The target was a bacterial acyl carrier protein.

Target sequence: MLSPCSKEQVHQAVAAWAGVSVDQVSVRTPLNGLGGKSWPEDAPSLISVLEELCGCNIPDVDYEIWEQVDEIDRYLGAD

Starting nanobody, numbered sequentially rather than by an antibody scheme: DVQLVESGGGLVQPGGSLRLSCAASESIFRGKVMAWYRQGPGEQRELVAVIANSGTALYADSVKGRFTISRDNAKNMVYLLMSNLRPEDTAVYYCNRLNVEPWGQGTQVTVSS

A model of the two together, with the target as the first chain:
Amino acid sequence: MLSPCSKEQVHQAVAAWAGVSVDQVSVRTPLNGLGGKSWPEDAPSLISVLEELCGCNIPDVDYEIWEQVDEIDRYLGAD
Amino acid sequence: DVQLVESGGGLVQPGGSLRLSCAASESIFRGKVMAWYRQGPGEQRELVAVIANSGTALYADSVKGRFTISRDNAKNMVYLLMSNLRPEDTAVYYCNRLNVEPWGQGTQVTVSS
């Protein structure tokens, strides 16, 4: 496998975390405010899922500064 | 051989409850993020709930507060407890390793008076 997770899987996890349809999740979608969630305050539950999904470790200092979904995609190498 | 077996579906009246079960092979289940999906008549398969190996759960807004996903890692089982069921919940329900082959046959849930 070239990548342990896909962009579609990442976007599905984001949508589930925010409680919105995956159709509402795109590369430019802001993380803060999505589905009423606060970034980075509500992020840990999504981060935990992403770490297990993609087989990686995402330190606080890395994800706390993310603003849009595409930053997740790029960080994880998700296609 | 690798398999996913969903069970627990049935016909239930609006407002009723059902508990779905998913037996997965160890190769699919061990250490993996698992999910429940559903597909209604003429619809695309949609994500219902996600559960990490640690037990962290995420839910689609349409089911939040009514459905509970859980897992038993010792038995390679995933569950979906559905309460306050509505006709809109009528679908074939599938468990899966977050949109990755293979898929099981699913279990039919029909909510009708």

All structures and effects described here were predicted computationally, and none was measured.

## Design 1

A52->K + T56->L was predicted to be severely damaging relative to the starting nanobody, the first template. In the template's CDR2, A52 lay against target E52 and T56 against target S45. The mutant could not be placed reliably on the target. Lysine might have paired with the glutamate, but either enlarged side chain may instead have crowded this helix.

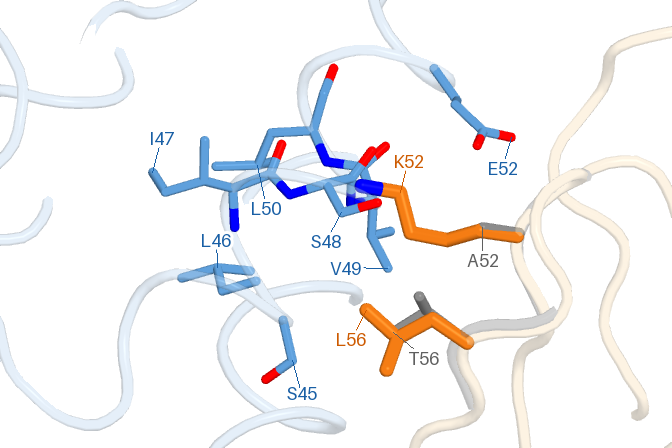
A52->K + T56->L overlaid on the template's pose near target S45, V49 and E52, with old side chains in gray, new ones in orange and target residues in blue. The close-ups each come from a single predicted structure, whose polar contacts are dashed; a bond that most other predictions lack is treated as absent in the text.

## Design 2

In CDR3, N99->H + V100->Y was predicted to be damaging. N99 had rested against target Q12 and V100 against target Q9. With both replaced by rings, no dependable binding mode emerged. This polar stretch of helix may have had too little room for them, although their effects were not separated.

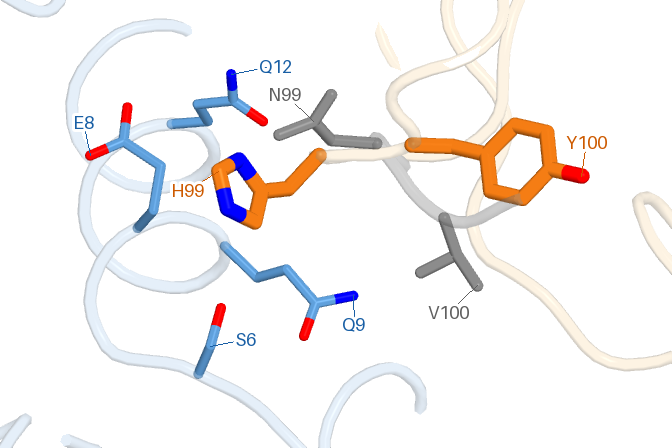
N99->H + V100->Y beside target S6, E8, Q9 and Q12.

## Design 3

The CDR2 pair V50->L + N53->H was predicted to be tolerated, with essentially no change. V50 had contacted target A16, and the longer leucine also reached A13 and V49. H53 kept the backbone hydrogen bond that N53 had made to target E52. Elsewhere, framework residue Y37 lost its hydrogen bond to target Q12, which may have offset the extra nonpolar contact. The template was unchanged.

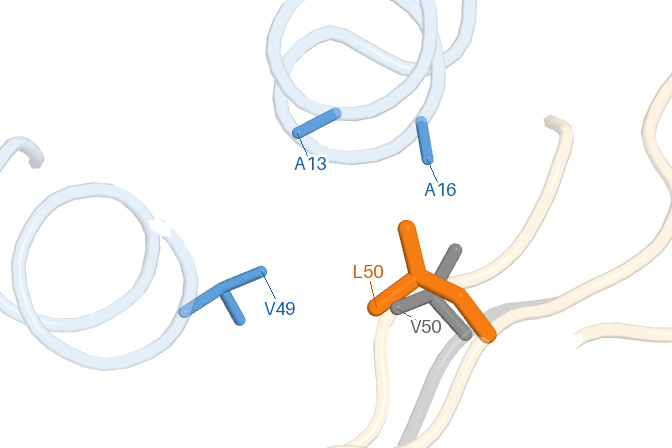
V50->L with target A13, A16 and V49.

## Design 4

N53->T + L58->F + N99->D was predicted to be advantageous and became the template. In CDR2, T53 retained the backbone hydrogen bond to target E52 and added side-chain hydrogen bonding and packing there, while neighboring S54 gave up its bonds to that glutamate. L58 had covered target A16, W17, S45 and V49, and F58 extended this coverage to L46, as might be expected of a broad ring on a largely hydrophobic patch.

In CDR3, D99 kept the contact with target Q12 and gained a hydrogen bond to it, although its negative charge lay near target E8. A like-charge approach between framework K64 and target K37 also disappeared. The gain could not be assigned to any one mutation.

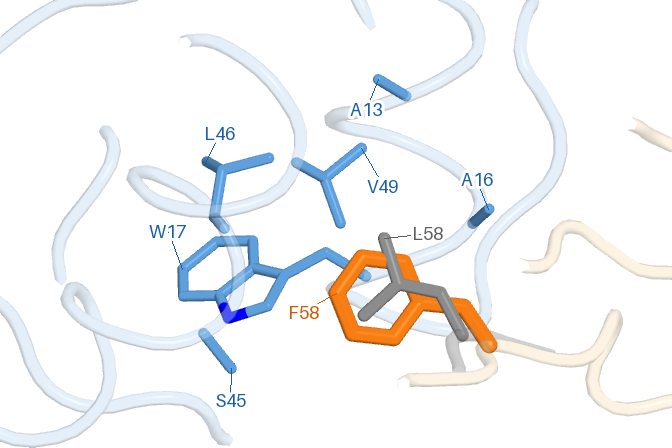
L58->F among target A13, A16, W17, S45, L46 and V49.

## Design 5

On its own, L98->A was predicted to be highly damaging. This CDR3 leucine had nestled against target Q9 and L53 and formed a backbone hydrogen bond to Q9. The alanine mutant had no reliable pose. Because alanine retains the same backbone groups, the likely cause was the loss of the nonpolar bulk that bridged these target residues.

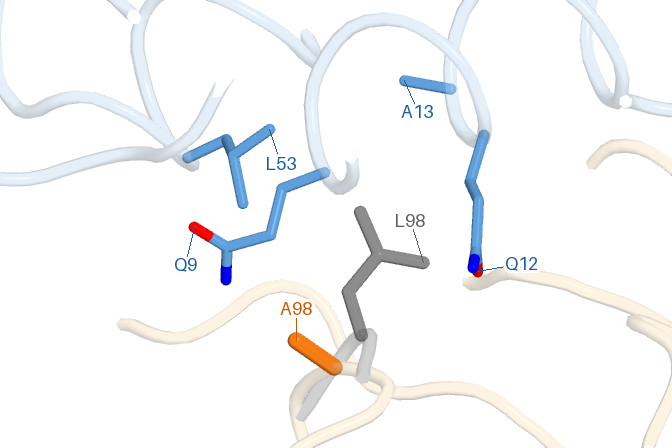
L98->A overlaid on the template's pose, with target Q9, Q12, A13 and L53.

## Design 6

A damaging effect was predicted for F58->L + V100->R, and the mutant's position on the target was uncertain. The first mutation removed the ring from the patch around target W17 and L46. The second put a long, charged side chain where a compact valine had met target Q9. Either could have been responsible.

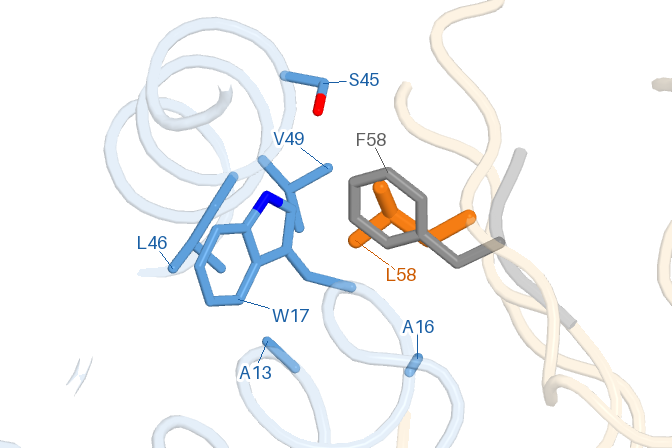
F58->L with target A13, A16, W17, S45, L46 and V49.

## Design 7

V33->Q + S54->H + F58->W was predicted to be strongly damaging. V33, in CDR1, had sat against target V49, E52 and L53, S54 had only grazed E52, and F58 had occupied the W17 patch. No trustworthy complex was obtained. A polar amide may have suited the greasy V49 and L53 surface poorly, or tryptophan may have outgrown the phenylalanine's site, but histidine could also have contributed.

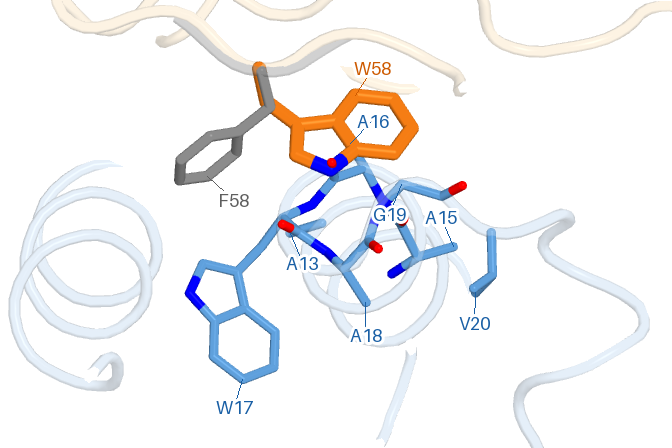
F58->W overlaid on the template's pose, near target A13, A16, W17 and G19.

## Design 8

The single CDR3 mutation R97->N was predicted to be damaging. R97 had made only marginal contact with target Q9, yet the mutant lacked a well-defined pose. Direct contacts did not explain this. The arginine may have supported the loop's shape or offered a useful positive charge toward an acidic protein.

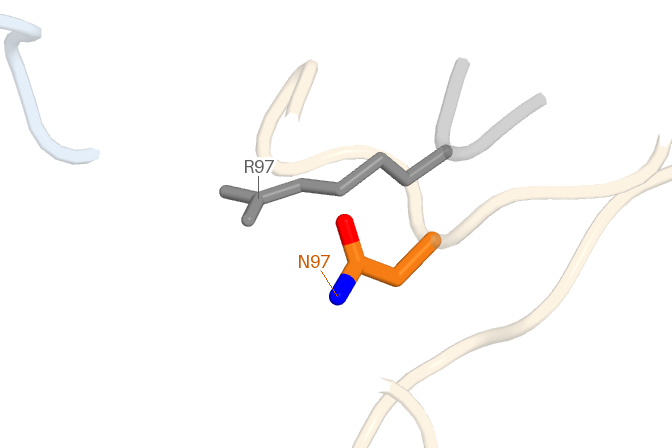
R97->N, with no target residue near enough to be drawn.

## Design 9

L98->I was predicted to be highly advantageous and was carried into the template. Isoleucine preserved the backbone hydrogen bond to target Q9 and the packing against Q9 and L53, and it also reached Q12. Nearby, binder V100 drew back from Q9. Since leucine and isoleucine are the same size, the benefit probably came from shape, with branching closer to the backbone giving a better fit. Together with the alanine result, this suggested a site sensitive to both volume and geometry.

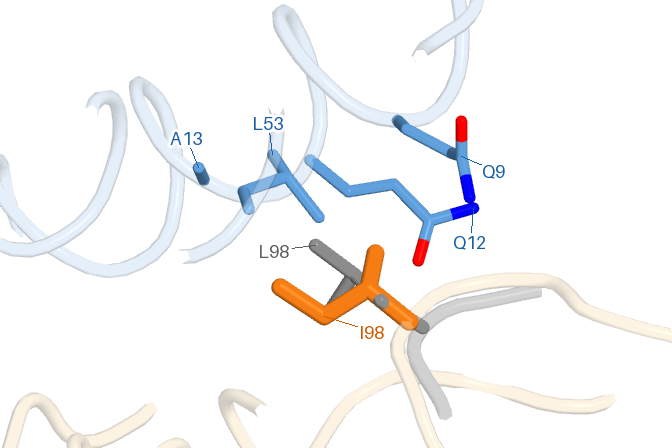
L98->I with target Q9, Q12, A13 and L53.

## Design 10

For V33->L + T53->N + T56->N, the predicted effect was severely damaging. V33 had fitted against target V49, E52 and L53, T53 had hydrogen bonded to E52, and T56 had brushed S45. The mutant's binding mode was unresolved. All three mutations replaced a beta-branched side chain facing the same helix, so a poorer fit along it was plausible, with no single cause identifiable.

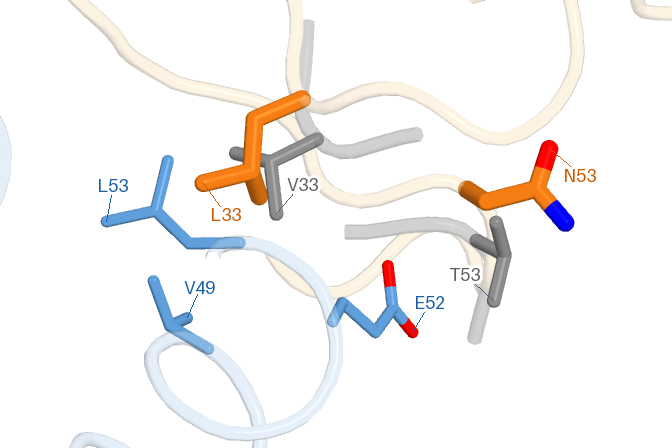
V33->L + T53->N beside target V49, E52 and L53.

## Design 11

A52->K + I98->S was predicted to be very damaging and yielded no credible pose. A52 had lightly touched target V49 and E52, while I98 had been seated against Q9, Q12 and L53. A small, polar serine probably left that site underfilled, as inferred for alanine. However, lysine at binder position 52 had also been present in design 1 and may have shared the blame.

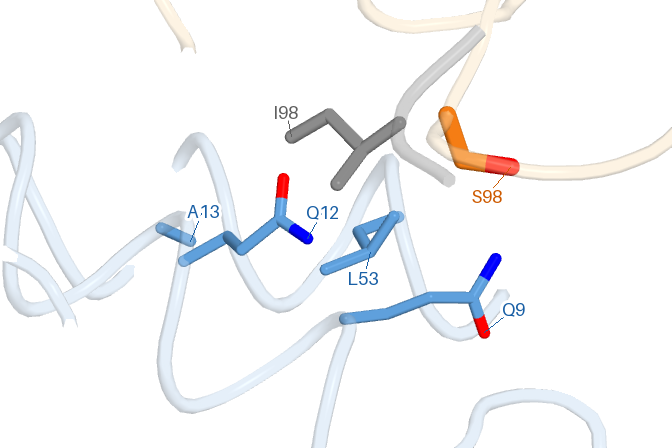
I98->S overlaid on the template's pose, with target Q9, Q12, A13 and L53.

## Design 12

The combination V33->G + S54->D + D99->G was predicted to be heavily damaging, and its placement was unreliable. The glycines removed the side chains that had met target V49, E52 and L53 (from V33) and Q12 (from D99), and may have loosened both loops. Aspartate also introduced a negative charge where S54 had skimmed target E52, a possible source of repulsion.

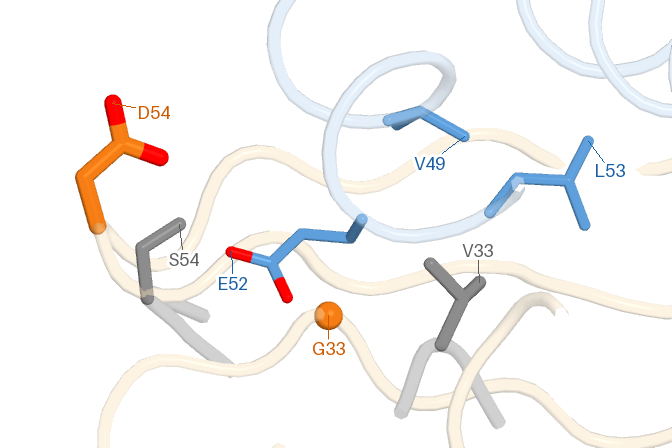
V33->G + S54->D near target V49, E52 and L53.

## Design 13

Restoring the original residue with D99->N was predicted to be strongly damaging. Both side chains lay against target Q12, and asparagine removed the like-charge pairing with target E8, which would ordinarily be expected to help. The contacts therefore did not account for the result. It nevertheless showed a preference for aspartate in this template.

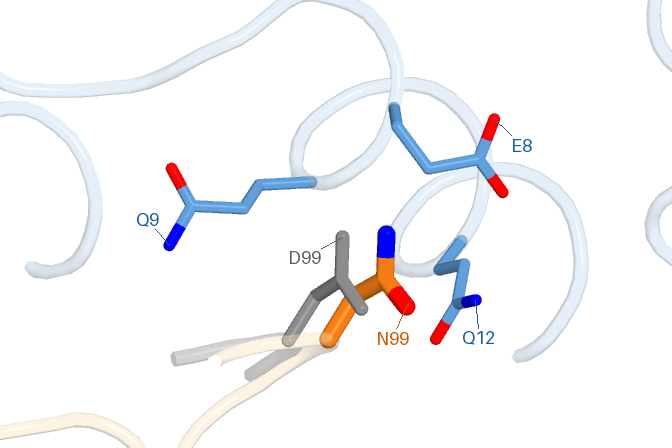
D99->N with target E8, Q9 and Q12.

## Design 14

V100->R alone was predicted to be severely damaging. Valine had been at the very edge of contact with target Q9, whereas arginine pressed against Q9 and hydrogen bonded to the backbone of target P4. These added contacts did not explain the loss. One possibility was that accommodating a long, flexible side chain disturbed CDR3.

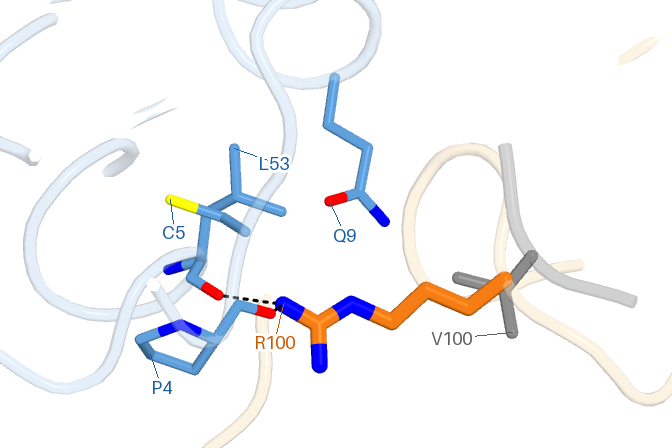
V100->R with target P4, C5, Q9 and L53.

## Design 15

F29->I + T56->I was predicted to be advantageous, and both mutations entered the template. Position 29, in CDR1, made no persistent target contact with either side chain. T56 had grazed only target S45, while I56 lightly touched S45, S48 and V49. Isoleucine keeps threonine's branching but offers more nonpolar surface, which may have suited that helix face. The contacts were faint, however, and an indirect contribution from I29 remained possible.

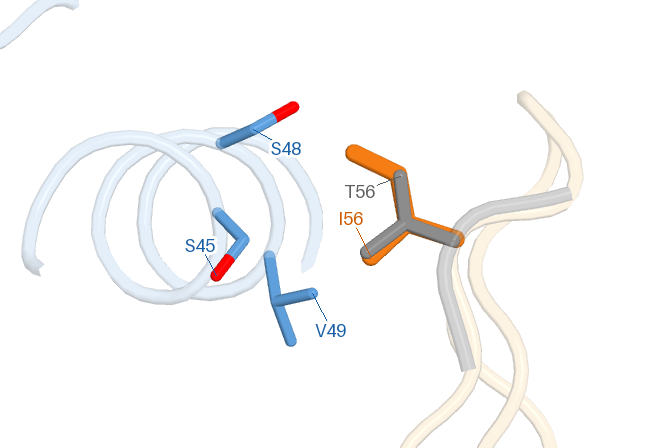
T56->I beside target S45, S48 and V49.

## Design 16

On the updated template, V100->R was predicted to be damaging. Valine's slight contact with target Q9 gave way to similarly slight contacts with P4 and Q9, without the hydrogen bond seen in design 14. Binder V50 gained contact with target A16. The cause was again unclear, but arginine was disfavored in both backgrounds.

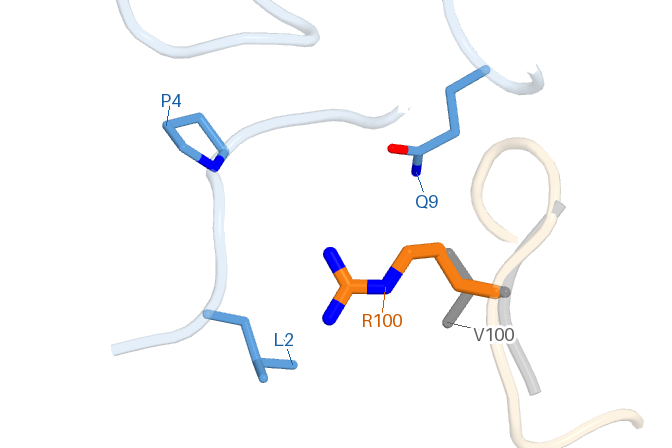
V100->R near target L2, P4 and Q9.

## Design 17

The triple reversion I29->F + T53->N + F58->L was predicted to be highly damaging. Position 29 stayed clear of the target. N53 kept the backbone hydrogen bond to target E52 but lost threonine's side-chain bond and packing. L58 still met target A16, W17 and V49 but no longer reached S45 or L46. Binder S54 regained its hydrogen bonds to E52 and framework D61 contacted target G19, apparently without compensating. The result supported I29, T53 and F58 as a group.

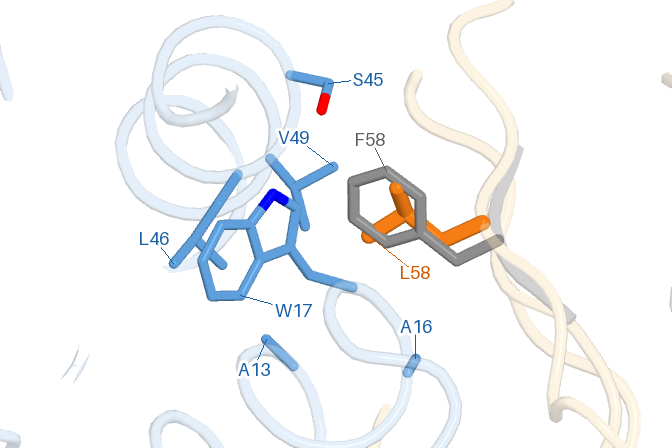
F58->L among target A13, A16, W17, S45, L46 and V49.

## Final design and target preferences

Design 15 was the best overall, carrying F29->I + N53->T + T56->I + L58->F + L98->I + N99->D. It was predicted to be highly advantageous relative to the starting nanobody, and its interface was modelled with confidence.

Final sequence: DVQLVESGGGLVQPGGSLRLSCAASESIIRGKVMAWYRQGPGEQRELVAVIATSGIAFYADSVKGRFTISRDNAKNMVYLLMSNLRPEDTAVYYCNRIDVEPWGQGTQVTVSS

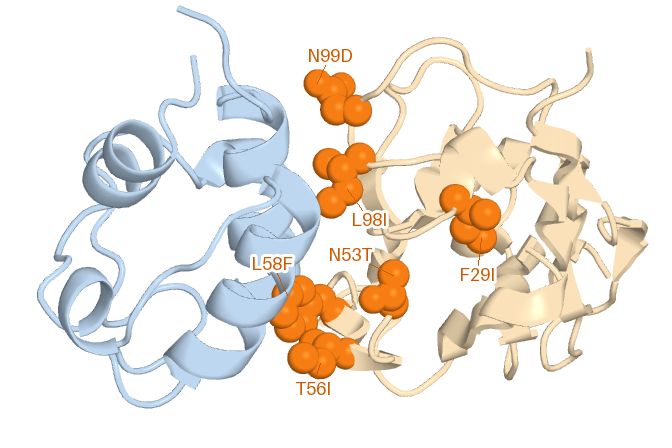
The final complex, with the target in pale blue, the nanobody in pale orange and the side chains that differ from the start as orange spheres.

The predictions favored closely fitting nonpolar side chains against the target's helices: I98 against Q9, Q12 and L53, F58 over A16, W17, S45, L46 and V49, and V33 against V49, E52 and L53. Around them, T53 hydrogen bonded to target E52, framework Y37 hydrogen bonded to target Q12, and framework L47 also lay against Q12. Aspartate was preferred to asparagine at binder position 99, despite lying against target E8. Support was most direct for I98 and D99, whereas the evidence for V33, T53, F58 and the peripheral I29 and I56 came from combined mutations.

The predictions argued against shrinking binder residue 98, exchanging R97 for asparagine, or placing arginine at position 100. Less conclusively, they disfavored lysine at binder position 52 and replacements of V33 or F58. Overall, they favored a snug hydrophobic fit bordered by short hydrogen-bonding side chains, and added contacts alone did not ensure a gain.